Researcher: What surface does the binder cover on this target, a putative LysR-like transcriptional regulator from Gammaproteobacteria? The binder is a 63-residue minibinder.

Target: MMKIEPSILPSLAWFALIVRAGSFSRAASEMGITRAALSQNLKSLEERLNTKLIYRTTRNMSLTEEGQRLYEVLVSALGQIDDALKDVGDTQLEPTGLLRINSSRVG

Starting binder: SSESEELLAELADMAEEIEEFLEEFENNPEPTEEERRRARAMLKIKEVLEKIYDVLEEIKENQ

Predicted complex (target, then binder):
């Protein structure tokens, strides 16, 4: 029996998407959620890690050293997952950042 | 224990669930093609979770 609890993985994926998009507004638009929800999710992740990942002003955002280190791993991680799923002969990952193992049997 | 240990535990739990799946696969002497593909994908995902675990542990150590 396989059980995956995605509470940490969605938060990490959302962080990676913010960084890739370069702005909270763009990332939120791509994910179909509000900017406030995205910001709240990041803040919760930073509290759980007891560290800052993103420095944010009213006009700018930039990565902390920890944020840079984490992002470098996550970029590679998402690519490796995508490659593994392609090797099964199936779907590209959705940019929503939701880790989903495609369990459907395709003919 | 710190707040960050809960995050590490979540990742470890996910990796353990995948490991249980992979053990079932290894105990099957006649896996289907579909089962082999799924096992390969799950192994890659486990490896990715372990990399994420390692970097979060480093961040925790460095503050």
């Amino acid at each position: 029996m396989m059980k995956i609890e995605p509470s940490i993985l969605p938060s990490l994926a959302w962080f990676a998407l913010i960084v890739r998009a370069g702005s909270f507004s763009r990332a939120a638009s791509e994910m179909g959620i509000t900017r406030a929800a995205l910001s709240q999710n990041l803040k919760s992740l930073e509290e759980r890690l007891n560290t800052k990942l993103i420095y944010r002003t009213t006009r700018n955002m930039s990565l902390t050293e920890e944020g840079q280190r984490l992002y470098e791993v996550l970029v590679s991680a998402l690519g490796q997952i995508d490659d593994a799923l392609k090797d099964v002969g199936d779907t590209q990952l959705e940019p929503t950042g939701l880790l989903r193992i495609n369990s459907s049997r395709v003919g | 224990s710190s707040e960050s240990e809960e995050l590490l535990a979540e990742l470890a739990d996910m990796a353990e669930e995948i490991e249980e799946f992979l053990e079932e696969f290894e105990n099957n002497p006649e896996p289907t093609e579909e089962e082999r593909r799924r096992a390969r994908a799950m192994l890659k995902i486990k490896e990715v979770l372990e990399k994420i675990y390692d970097v979060l542990e480093e961040i925790k150590e460095n503050q």

Modeller: A mostly helical, hydrophobic face with charged edges. Binder helix 1 lies against target I8, L9 and R48, while helix 2 runs along the target from E66 to A84. All structures and binding outcomes here are computational estimates, and none has been measured.

Researcher: With the starting design as the current lead, would swapping in V48L, L56A and I59V change binding?

Modeller: Yes, it is predicted to be far weaker. In the lead, V48 rests on target A77, Q80 and I81, L56 on target L49 and L70, and I59 on target E66. The mutant has no reliable pose. Crowding at 48 or lost hydrophobic bulk at 56 and 59 could be responsible.

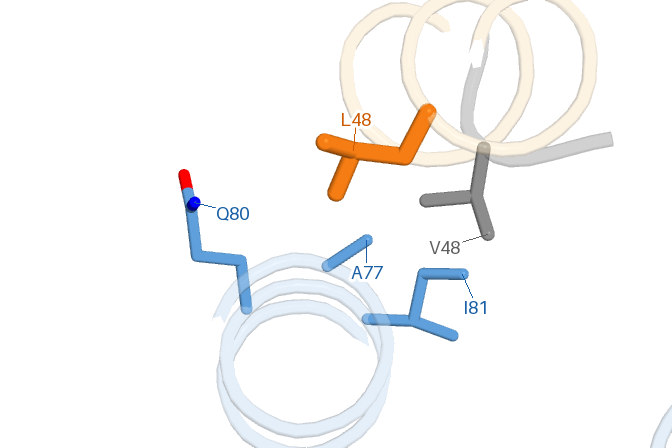
V48L beside target A77, Q80 and I81, with the old side chain gray, the new one orange and target residues blue. Here and below, any dashes link polar atoms that lie close in one sampled model; the text follows the consensus of the predictions, so the two can differ.

Researcher: Would the S4P mutant bind better or worse?

Modeller: Worse, by prediction. S4 makes a backbone hydrogen bond with target R48. Proline, which has no amide hydrogen to donate, packs against target R48 and L49 instead, apparently a poor trade. Binder K44 also gains a hydrogen bond to target Q80 but leaves A84.

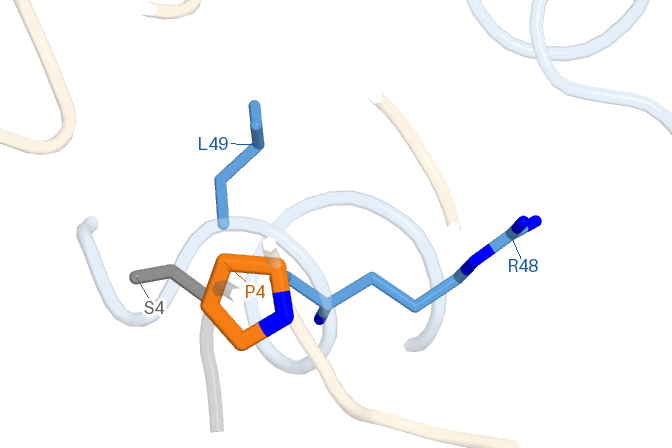
S4P beside target R48 and L49.

Researcher: Weaker or stronger with I52W?

Modeller: Much weaker in the model. I52 nestles against target L74 and A77, in the middle of the interface. Tryptophan yields no dependable pose, probably because its ring is too large for that space.

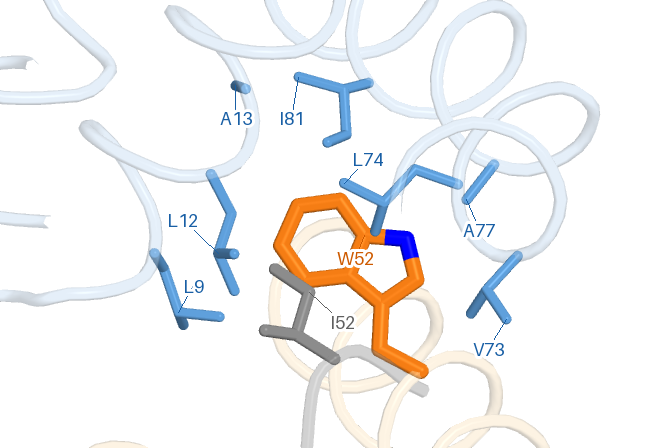
I52W among target L9, L12, L74 and A77.

Researcher: Would E24D, R40W and V48L together make a difference?

Modeller: Yes, computed binding falls sharply. Position 24 has no lasting target contact either way. W40 finds new packing on target A84 and D87, but L48 keeps only A77 and I81, losing Q80, and the binder shifts. Both mutants with V48L fare badly, which casts suspicion on it without isolating it.

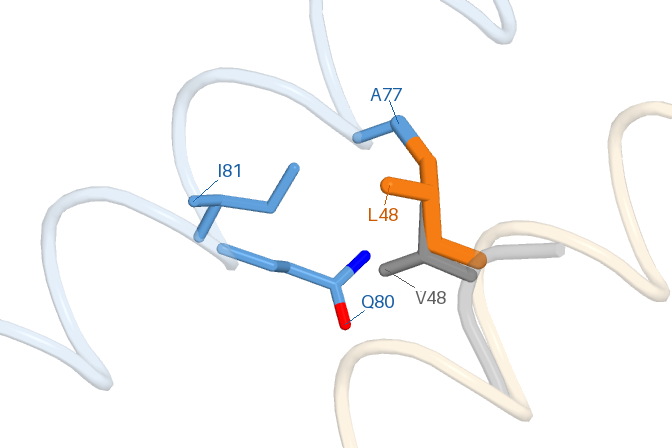
V48L against target A77, Q80 and I81.

Researcher: Is K51D better or worse than the lead?

Modeller: Neither; the prediction is about the same. K51 only grazes target V73 and Q80, and aspartate grazes V73. So little contact may explain why reversing the charge is tolerated.

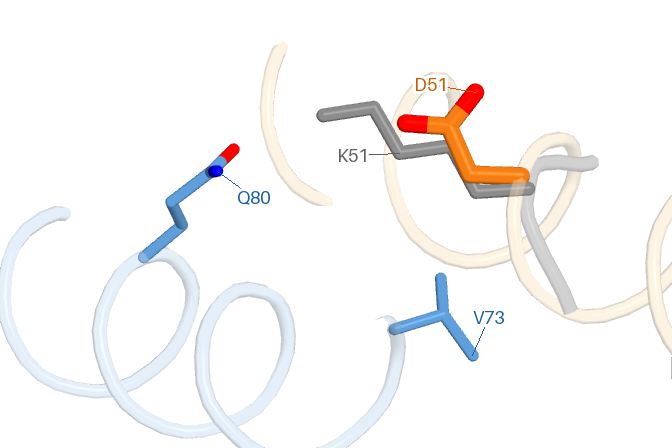
K51D near target V73 and Q80.

Researcher: Weaker or stronger with E17D, E20Y and V55E?

Modeller: Far weaker, as modelled, with no trustworthy pose. E17 and E20 have no steady hold on the target, whereas V55 packs against target L70 and V73. A charge on that greasy patch is the likeliest culprit, though the swaps come together.

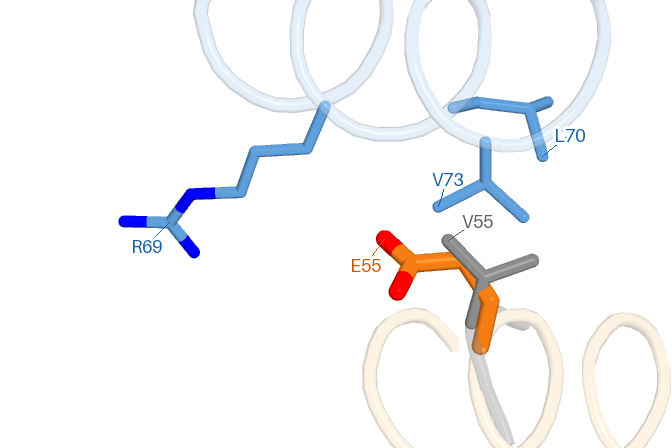
V55E beside target R69, L70 and V73.

Researcher: Would E3V, E10Q and I45V alter binding?

Modeller: Yes, it is expected to weaken greatly, and the pose becomes uncertain. E3 and I45 only brush target R48 and I81, respectively. E10 packs on target I8, hydrogen-bonds to its backbone and forms a salt bridge with R48. Neutral glutamine cannot keep that bridge, which may be part of the cost.

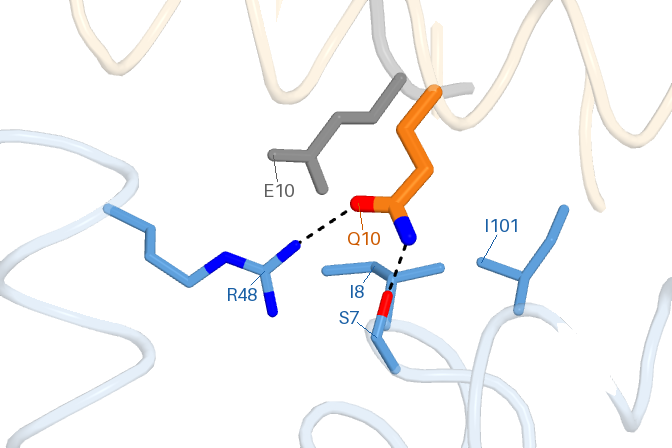
E10Q near target S7, I8 and R48.

Researcher: Better or worse with E10D, A41L and L56I?

Modeller: Far worse, computationally, again without a convincing pose. Aspartate keeps E10's charge but shortens its reach toward target I8 and R48. Leucine adds bulk where A41 skims target A84 and V88, and isoleucine reshapes the side chain that meets target L49 and L70. Any of these could matter.

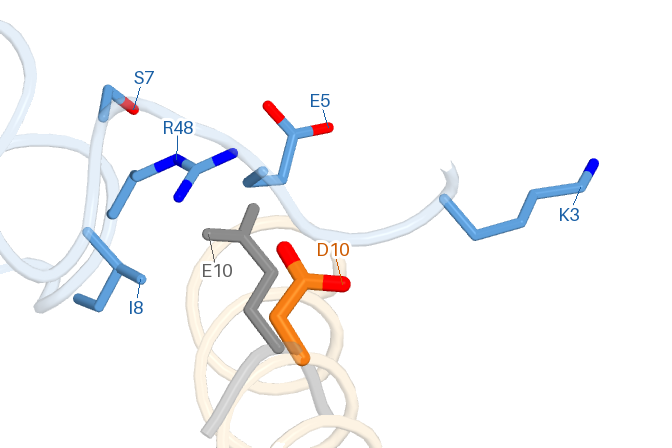
E10D near target S7, I8 and R48.

Researcher: Weaker or stronger with M14R alone?

Modeller: Much weaker, the model predicts. M14 lies on target I8 and L9, and with arginine no pose is convincing. Presumably those hydrocarbon side chains offer nothing to compensate for burying a charge.

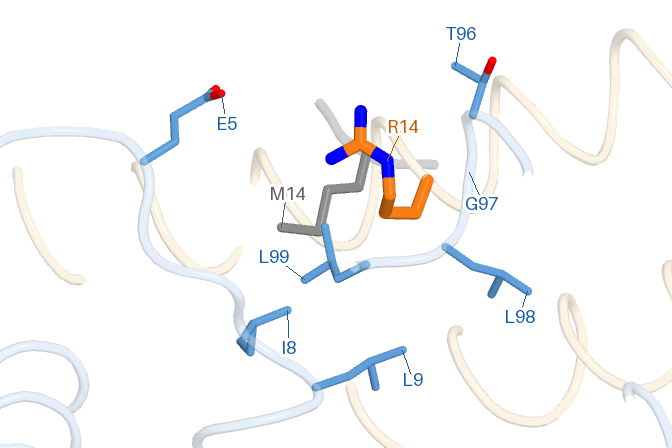
M14R beside target I8 and L9.

Researcher: Would V55W bind any differently?

Modeller: Yes, far more weakly by prediction, with no reliable placement. Tryptophan is hydrophobic too, so the trouble is probably its size in the spot valine fills against target L70 and V73.

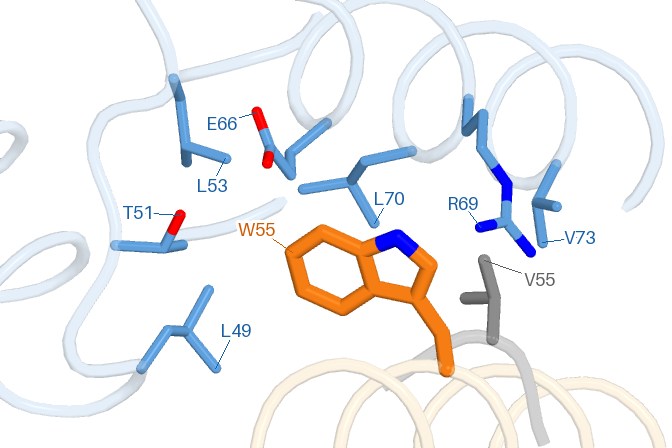
V55W among target L49, R69, L70 and V73.

Researcher: Better or worse with S4P, V55I and K60I?

Modeller: Better in the model, and this mutant becomes the current lead. I55 keeps target L70 and V73 and adds R69. I60 packs on target L49, where lysine had no steady contact. P4 trades the backbone bond for a light touch on target R48. The pose shifts, bringing binder I59 onto target L70 and taking M14 off I8. Since S4P alone hurts, the isoleucines plausibly supply the gain, though neither is isolated.

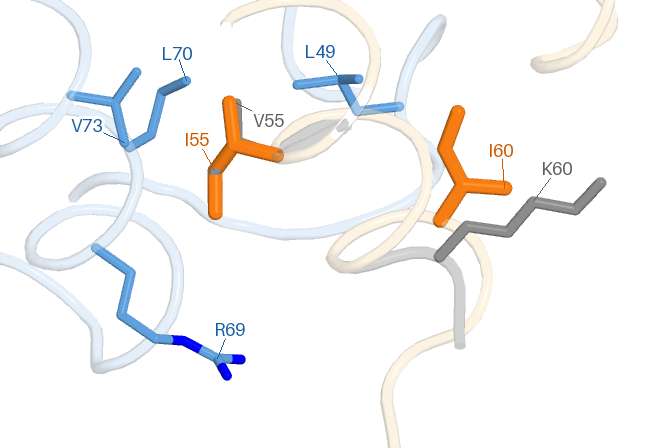
V55I and K60I against target L49, R69, L70 and V73.

Researcher: Weaker or stronger with S2T?

Modeller: Neither, as computed. S2 hydrogen-bonds to target E5, while threonine merely brushes E5, E47 and R48. That bond at the binder's tip seems dispensable.

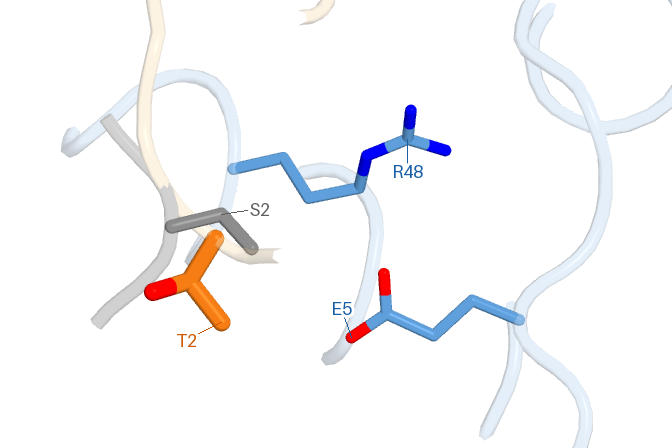
S2T near target E5 and R48.

Researcher: Would S2T with E3P and N62A change anything?

Modeller: Essentially nothing in predicted binding. T2 loses the bond to target E5, P3 packs on target R48 where glutamate only skimmed it, and position 62 still has no steady contact. Binder K44 stops packing on target Q80. These peripheral changes may be minor or may cancel.

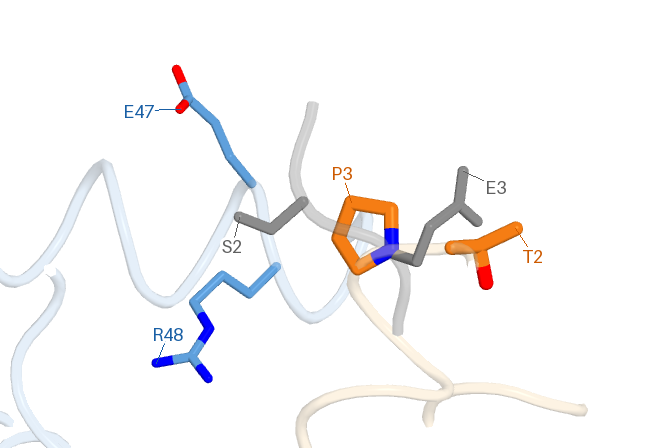
S2T and E3P near target E47 and R48, with the old binder laid onto the new pose.

Researcher: Would V48A bind better or worse?

Modeller: Better, by prediction, so it joins the current lead. Alanine still contacts target A77, Q80 and I81. Binder K44 exchanges packing on Q80 for a backbone hydrogen bond with it, and K51 gains a hydrogen bond to Q80 too. A smaller side chain may let the helices settle together, which would also fit the poor showing of the leucine mutants.

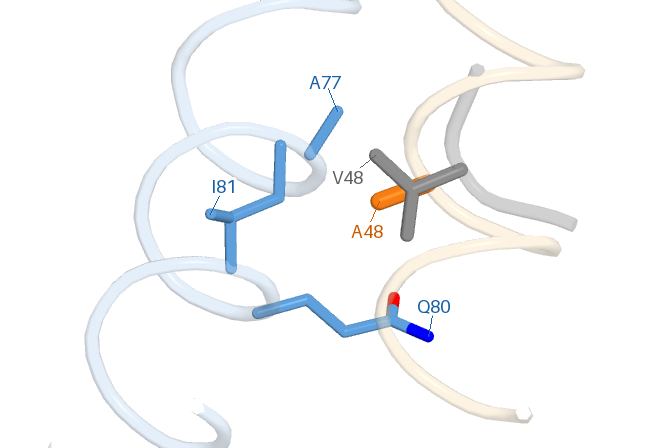
V48A against target A77, Q80 and I81.

Researcher: Weaker or stronger with K44R?

Modeller: Neither; modelled binding holds about level. Arginine keeps the backbone hydrogen bond with target Q80 and adds a salt bridge to D87. Salt bridges exposed to water often contribute little, which may apply here.

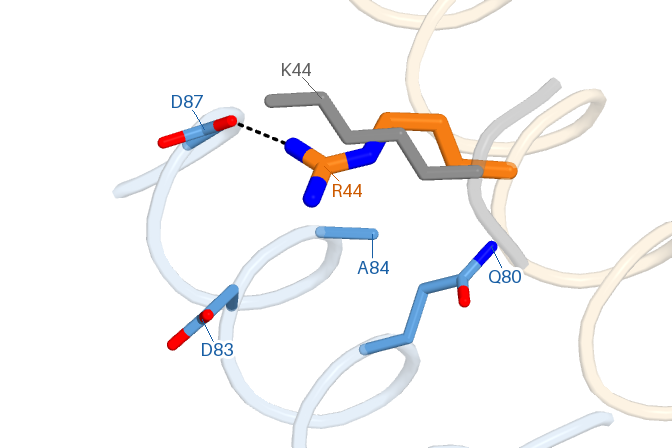
K44R near target Q80 and D87.

Researcher: Would E10Y, M14L and K51D shift binding?

Modeller: Yes, it is predicted to weaken. Y10 loses glutamate's packing on target I8, L14 loses methionine's on L9, and D51 loses the hydrogen bond to Q80. The binder moves, and its K44 and A48 also let go of Q80, while L7 leaves target R48. K51D was harmless earlier, but lysine then lacked that bond, so it cannot be cleared.

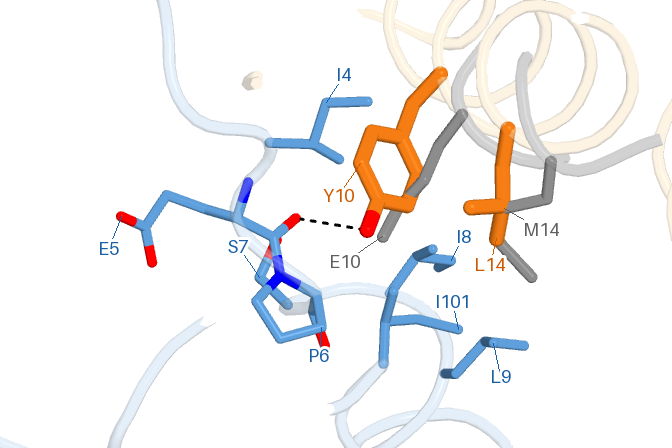
E10Y and M14L near target I8 and L9.

Researcher: Better or worse with L7K, E10D and E58H?

Modeller: Worse, as computed. L7 sits on target I8, R48 and L49, but lysine instead meets target L78 and forms a salt bridge with D82. D10 loses target I8, and H58 loses the salt bridge and packing with target R69. In the shifted pose, binder L8 finds target L12, A13 and L78, while L11, M14 and I59 lose packing. The new contacts apparently fail to replace the old.

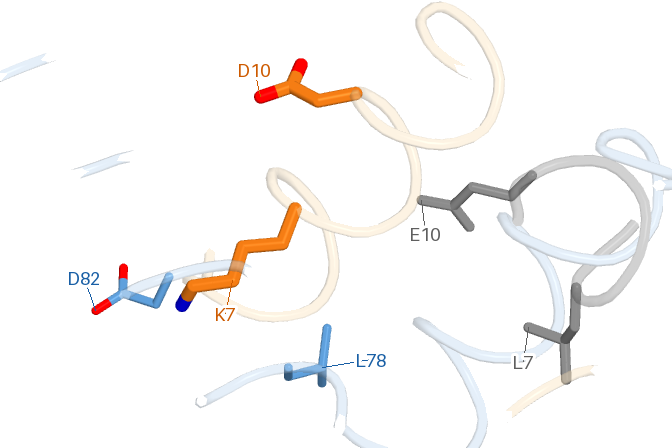
L7K and E10D with target L78 and D82, the old binder laid onto the new pose.

Researcher: Which design is best overall, and what does this target want?

Modeller: The one carrying S4P, V48A, V55I and K60I. It is predicted to bind far better than the start, with a confidently modelled interface.

Final binder: SSEPEELLAELADMAEEIEEFLEEFENNPEPTEEERRRARAMLKIKEALEKIYDILEEIIENQ

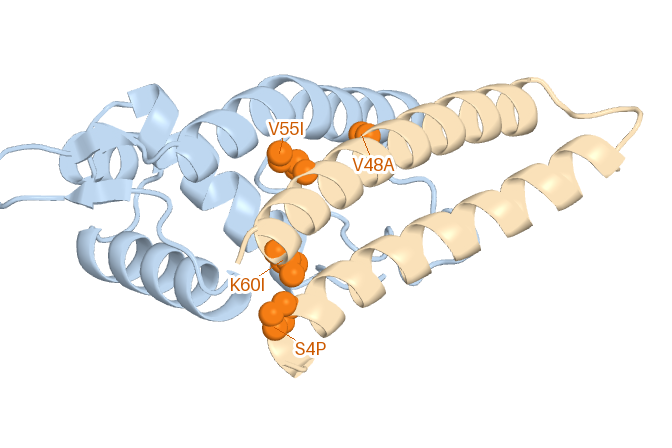
The final complex, with the target pale blue, the binder pale orange and the side chains that differ from the start as orange spheres.

Modeller: The predictions favor a closely fitted hydrophobic stripe on binder helix 2: alanine at 48 against target A77 and I81, and medium aliphatic side chains at 52, 55, 56, 59 and 60 covering target L74, V73, L70 and L49. On helix 1, they favor keeping L7, L11 and M14 over target I8 and L9. Glutamate at 10 looks worth retaining, though it is never swapped alone.

Around that core, binder K44, E47 and K51 hydrogen-bond with target Q80, and E58 pairs with target R69. The binder's tips appear more forgiving, although proline at 4 costs predicted binding on its own. The predictions argue against tryptophan at 52 or 55 and arginine at 14, and, less directly, against leucine at 48 or a charge at 7 or 55.